# Changing a nanobody's binding loops against a fungal transferase domain

The target is a nucleotide-diphospho-sugar transferase domain-containing protein from Hypocreomycetidae.

Target sequence: MIHGYDYRLVRAPNYNDRHGTWVKVPMIKEALKSHDVVVFLDADAEFVHPHLPLEWLMSFWNITPRTLVAMAEDPDESYNKDDKGRLLWNTGFIIAQQSNRTQEMFDAWENCPTGDRYPGCDRWLKEWAHEQAAFGYHLRYDYNGPEELRTIPCDQGNGAPYIGNNKCRGVFVRHHWWEKDRTIRSLYDSILNLFVRRLYGQFHGEKSRYFLDASKYQYPIHDLVV

Starting nanobody, numbered sequentially along the chain: QVQLVESGGGLVQAGDSLRLSCAASGRPFDNSLMGWFRQALGKEREFVAVIFYYGGRKYYTDSVKGRFTISRDNAKNTVYLQMNSLKPEDTAVYYCARADDVSHGMPPHPLLIDYWGQGTQVTVSS

Modelled complex:
């Protein structure tokens, strides 16, 4: 255990009607009911400096008590922009803070594909970028009060140094998009050798203990990274 | 087993058009993309155009926007690249590419690609 936070791993379910990454929306919403702050990381993402307290990073990124979520920008490319030309935010790293408004936003996000509030959001059930595009095309234009959404620079919270894009080096949070064993190796290099070998062995030896089969439940898992 | 077979390359003059075809075998996945990359002599392989399986959204590198059009025929499992107003700078080997399970935010990068075709030469003379 590092920093005394709760850690949980969630296996993406096999949904019939949508891409499995949608599971993060109801899971974060549920976890926020029992935690003030929830941090979500995709399986291919990691904190580069795990010794830094979460509170330090939140202060550094100007996350205030009014902030609902903070996310990193995607690389500045045409395929990462919405229909208004704004750069999408990557949902592979989310800091969320509990409030009634955050719960409302996550409800709206989960229900975006119904099309009732956001016509055309059903396309994101299966169309690439899925729940990420649903948030970027629709939700962020409603939940945009002062300090409510925080943008983390791509260089700080996305990408990796070896992807050839010097604008998204993953200084604090790194995404290993095509070499996923690098995530484990990078974490290994960031912790004392003795403790990392123990953490690595325990993590992979006990995967079934930390993974829940979401297909057995109508609602997602409660205990996400805080 | 996925196989990708390109056709339609050749020698043309500047201003001409060509249509590349890529016949694919194997099953598509929910978040698969198909596309075209090209490699000019002495350069790295670069992104040209992609089309996603669901929704059919299309993306182009800046240098080909307005000139090239990617499309697909679902019945034939074939992806096309219509190349209009060709320039000498478009001279390259064009590769058909397929990536499955593409992560959000991922650039269309050669390391992302799971399956490549053999390539077809396009040469544009002045």

Every structure and outcome here is a computed prediction, with no binding measurements behind it.

## G55P+R57Y

In terms of predicted binding, G55P+R57Y is a long step backward from the starting nanobody, which remains the working design. In CDR2, R57 lies against target W124, forms a salt bridge with E127 and hydrogen-bonds to the W128 backbone, while G55 grazes E127. The mutant cannot be placed reliably. Tyrosine cannot keep the salt bridge and proline restricts the backbone, so either could be responsible.

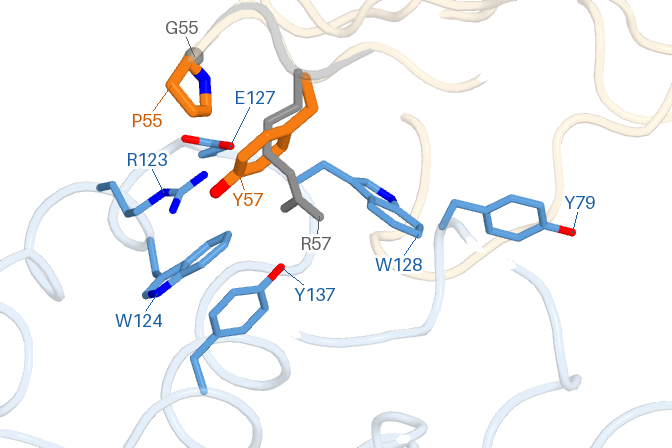
G55P+R57Y laid onto the earlier design's pose, with old side chains gray, new ones orange and target residues, including W124, E127 and W128, blue. Throughout, dashed lines are the polar contacts of just the one model drawn; the description keeps to bonds found in a majority of the models.

## D30S+L111F

D30S+L111F against the working design: the predicted advantage goes to the working design. CDR1 residue 30 loses its faint touch on target K126, while F111 in CDR3 rests on target W178 as leucine did. Binder H104 gains a backbone hydrogen bond to target W177 but stops packing on H130. These small shifts do not clearly explain the loss.

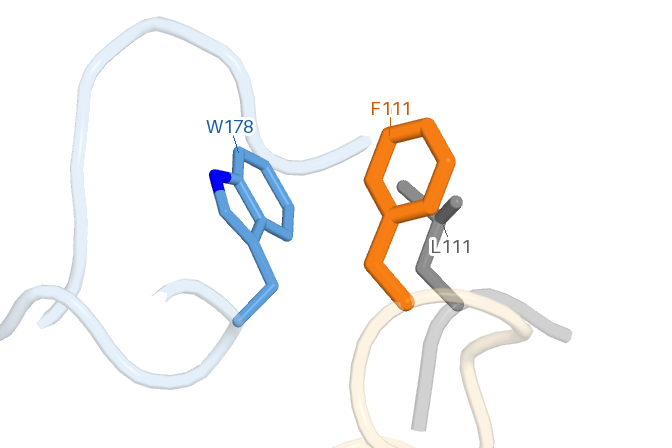
L111F beside target W178.

## K58T+P108G

K58T+P108G is a probable impairment of binding. K58 in CDR2 has no lasting target contact, whereas P108 in CDR3 sits against target Y79. The mutant's position is uncertain, but glycine removes that packing surface and loosens the loop, a plausible cost.

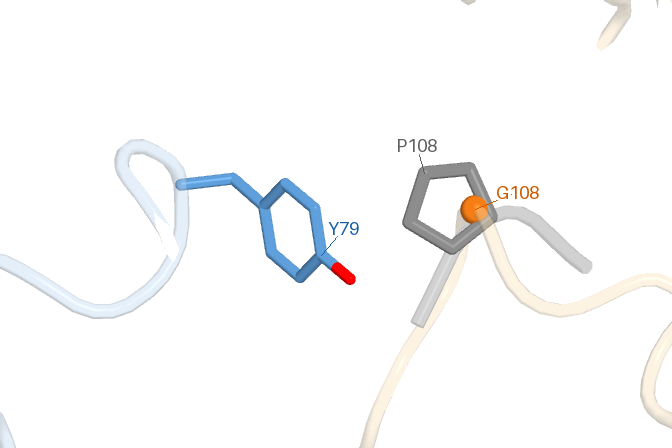
P108G beside target Y79.

## H104S+M106L

Introduced into the working design, H104S+M106L produces a predicted loss in binding. H104 is CDR3's most connected residue: it packs against target T21, W128, A129, H130 and Q132, and hydrogen-bonds to H130 and the A129 backbone. Serine only brushes its neighbors. L106 keeps methionine's contact with target W177 and adds P75 and I163, apparently too little to replace the histidine's network.

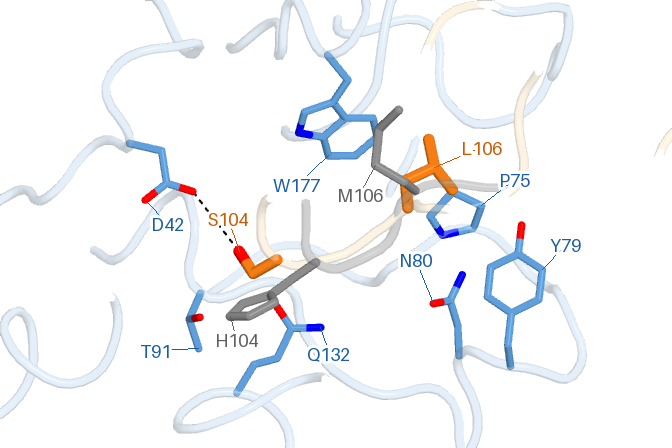
H104S+M106L among target residues including P75, Q132 and W177.

## F52R+G105A

When F52R+G105A is introduced, the complex is predicted to be much weaker, and no dependable arrangement emerges. F52 in CDR2 packs against target W128, and the backbone of G105 hydrogen-bonds to target N80. Arginine puts a charge into an aromatic contact, and alanine adds a methyl group where space may be tight.

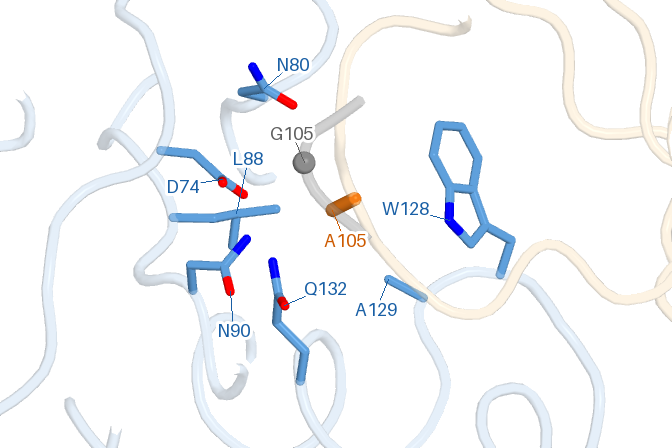
G105A with target residues including D74, N80 and N90.

## N31Q+Y59L

For predicted binding, N31Q+Y59L is a step backward. N31 in CDR1 contacts target H19, and Y59 in CDR2 lies against target S78 and Y79. The new contacts cannot be established. Glutamine may be too long for the first site, or leucine a poor substitute for a flat ring at the second.

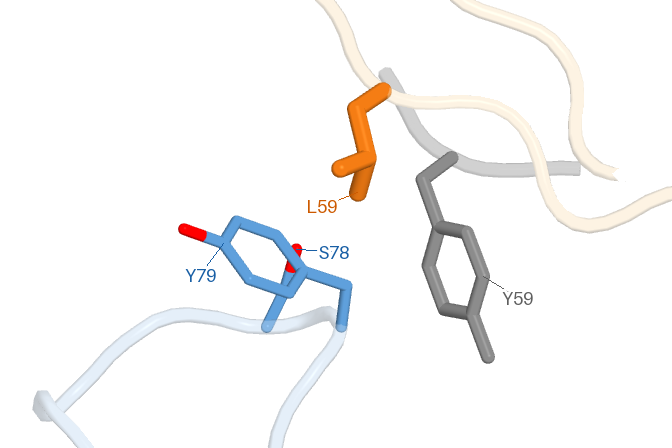
Y59L beside target S78 and Y79.

## P107N+H109W

Between P107N+H109W and the working design, the prediction strongly favors the working design. P107 packs against target W177 and W178, and H109 also meets W178. The mutant has no trustworthy placement. A polar amide may suit this aromatic surface poorly, and the larger ring at 109 may crowd it.

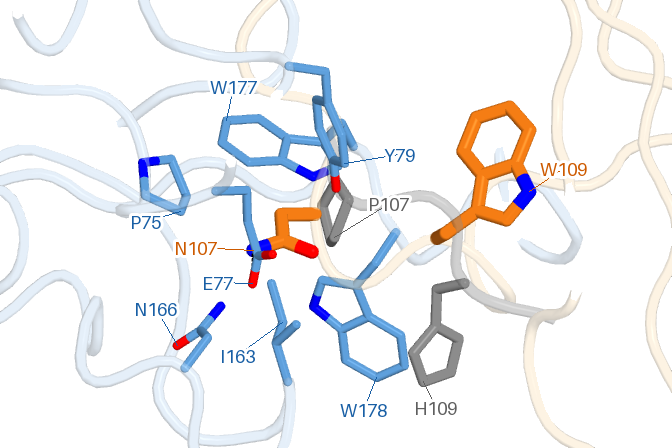
P107N+H109W near target residues including Y79, W177 and W178.

## H104V+P107I

H104V+P107I probably impairs binding severely, and its docking is unresolved. Valine cannot make histidine's side-chain hydrogen bonds to target A129 and H130. Isoleucine replaces the compact proline next to target W177 and W178 with a bulkier, branched group. A second setback involving H104 suggests that it matters, though neither mutant isolates it.

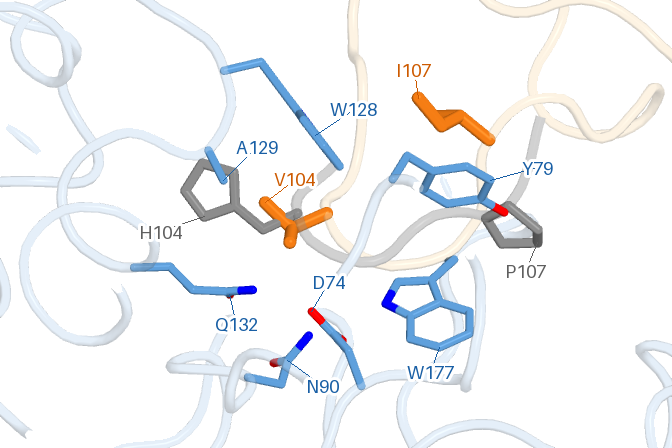
H104V+P107I with target residues including Y79, A129, Q132 and W177.

## F52Y+Y54F

Adding F52Y+Y54F produces a large predicted loss in binding. The changes merely add a hydroxyl to the ring touching target W128 and remove one from the ring touching target K126. With no reliable model of this complex, contacts cannot explain so large an effect. Even conservative changes can evidently be costly in CDR2.

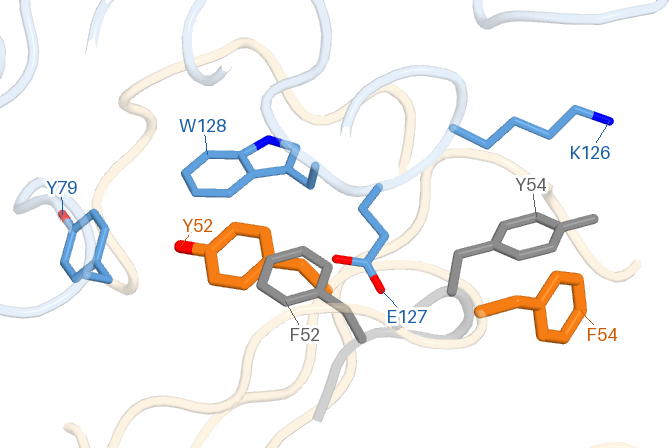
F52Y+Y54F near target Y79, K126, E127 and W128.

## Y59F+P108A

With Y59F+P108A, the modelled complex is tighter, and this mutant becomes the working design. F59 keeps the packing on target S78 and Y79, suggesting that the hydroxyl is dispensable. A108 touches Y79 more lightly than proline did.

The new contacts arise elsewhere: binder D30 forms a salt bridge with target K126, binder N31 hydrogen-bonds to target H19, and binder S103 meets target W177. The nanobody may be settling differently, though neither change can be credited alone.

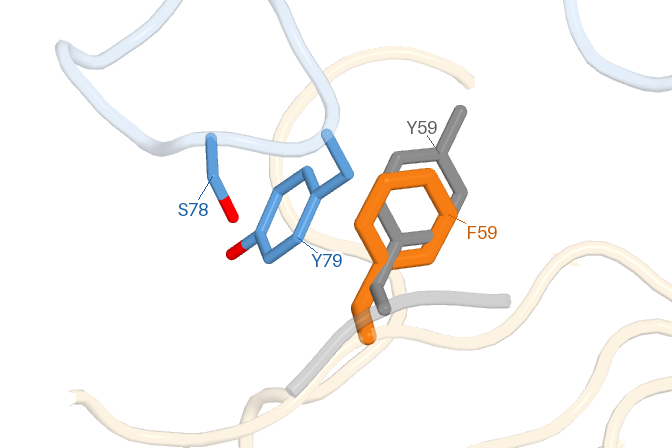
Y59F beside target S78 and Y79.

## S103P+P107A

In predicted binding, S103P+P107A improves on the working design, and both changes are kept. P103 retains serine's backbone hydrogen bond to target W128 and its packing on W177, perhaps while stiffening CDR3. P107 has by now shifted against target Y79 and W128. Alanine preserves those contacts and adds a backbone hydrogen bond to Y79, possibly because its backbone has the NH that proline lacks.

Binder V102 gains a backbone hydrogen bond to target W128, while binder A108 and H109 settle against target Y79 and W178, respectively. The recent CDR1 bonds to target K126 and H19 disappear, so they seem inessential.

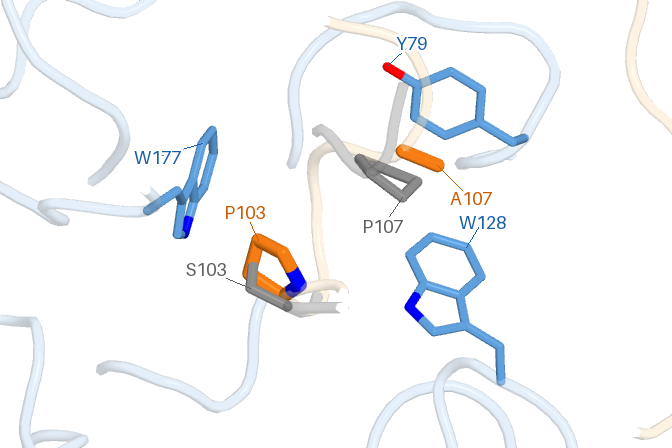
S103P+P107A with target Y79, W128 and W177.

## F59T+G105R

F59T+G105R versus the working design: a wide predicted advantage to the working design. The mutant's binding geometry is undetermined. Threonine removes the ring lying on target S78 and Y79, and arginine puts a long side chain where glycine's backbone bonds to target N80. As with alanine at 105, crowding is a reasonable suspicion.

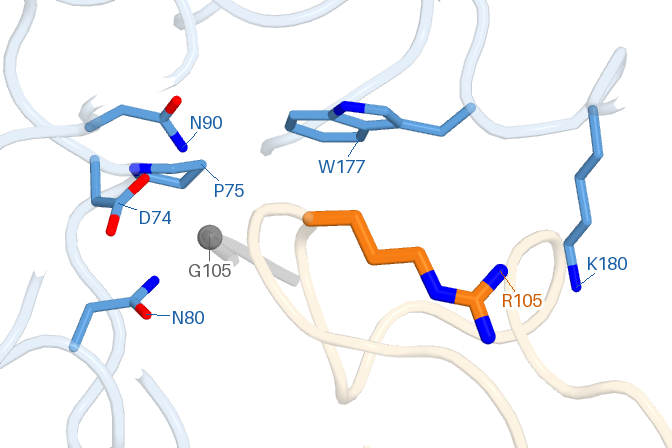
G105R among target residues including D74, N80 and W177.

## Y54N+F59L

Y54N+F59L is likely to be a major impairment of binding. N54 keeps tyrosine's contacts with target K126 and E127 and even adds a hydrogen bond to the K126 backbone. However, L59 holds only target Y79, losing S78. Binder R57 loses its packing on target W124 and its salt bridge with E127, and binder M106 leaves target P75. One new hydrogen bond apparently cannot offset this wider loosening.

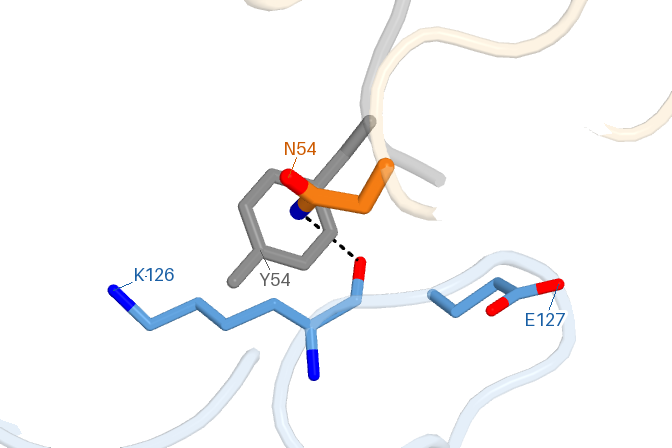
Y54N beside target K126 and E127.

## Y54K+G55D

Placing Y54K+G55D in the working design brings a steep predicted loss in binding. K54 makes no sustained contact where tyrosine lay against target K126 and E127. D55 presses a negative charge against E127, and binder R57 loses both its packing and its salt bridge there. Binder H104 also slips off target W128. Repulsion and the missing ring could both contribute.

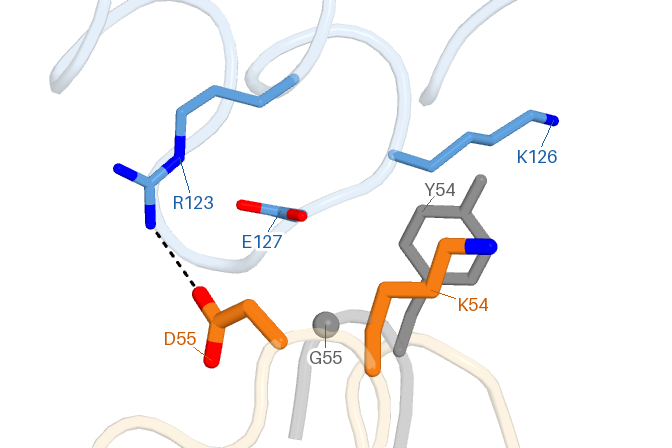
Y54K+G55D near target R123, K126 and E127.

## A99T+L111Q

When A99T+L111Q is introduced, the complex is predicted to be tighter, and both changes are carried forward. CDR3 residue 99 has no steady target contact before or after. Q111 packs on target W178 as leucine did, while binder M106 loses its contact with target P75. The contacts do not explain the gain. Threonine might support the loop, or glutamine might suit a partly exposed site.

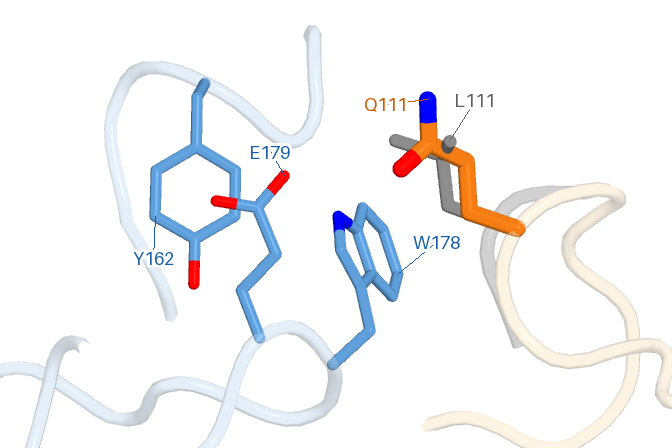
L111Q near target Y162, W178 and E179.

## The resulting design

The best design overall carries Y59F+A99T+S103P+P107A+P108A+L111Q. It is predicted to bind far better than the starting nanobody, and its interface is modelled with confidence.

Final sequence: QVQLVESGGGLVQAGDSLRLSCAASGRPFDNSLMGWFRQALGKEREFVAVIFYYGGRKFYTDSVKGRFTISRDNAKNTVYLQMNSLKPEDTAVYYCARTDDVPHGMAAHPQLIDYWGQGTQVTVSS

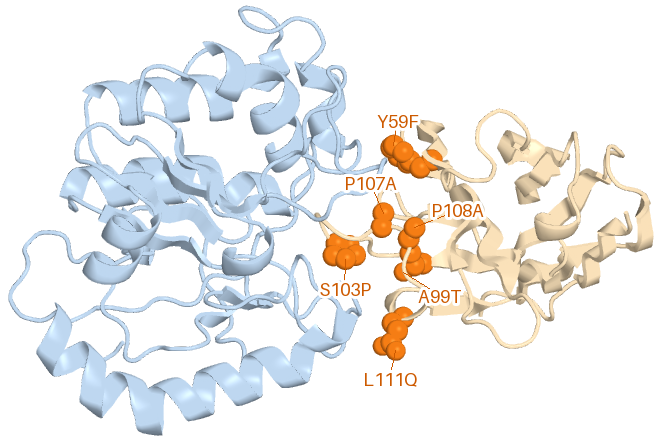
The whole final complex, with the target pale blue, the binder pale orange and side chains that differ from the start as orange spheres.

## What this target wants from a binder

The predictions favor a binder that covers the target's aromatic loop residues Y79, W128, W177 and W178 and pairs a positive charge with E127. Because every mutant carries two changes, preferences at single positions remain inferences.

In CDR2, they favor F52 against target W128, Y54 against K126 and E127, glycine at 55, and R57 for the salt bridge. Position 59 appears to need an aromatic ring against target S78 and Y79, with phenylalanine sufficient.

In CDR3, they favor H104 for its packing and hydrogen bonds, followed by glycine at 105. Proline at 103 and alanines at 107 and 108 accompany predicted gains, with backbone hydrogen bonds from 103 to target W128 and from 107 to Y79. Binder M106, H109, Q111 and L112 cover the target's W177 and W178, and position 111 need not be hydrophobic.

The predictions argue against an acidic residue near target E127, any side chain at 105, smaller replacements for H104 and nonaromatic residues at 59. Asparagine or isoleucine at 107, glycine at 108 and larger rings at 109 or 111 also appear only in mutants predicted to bind more weakly.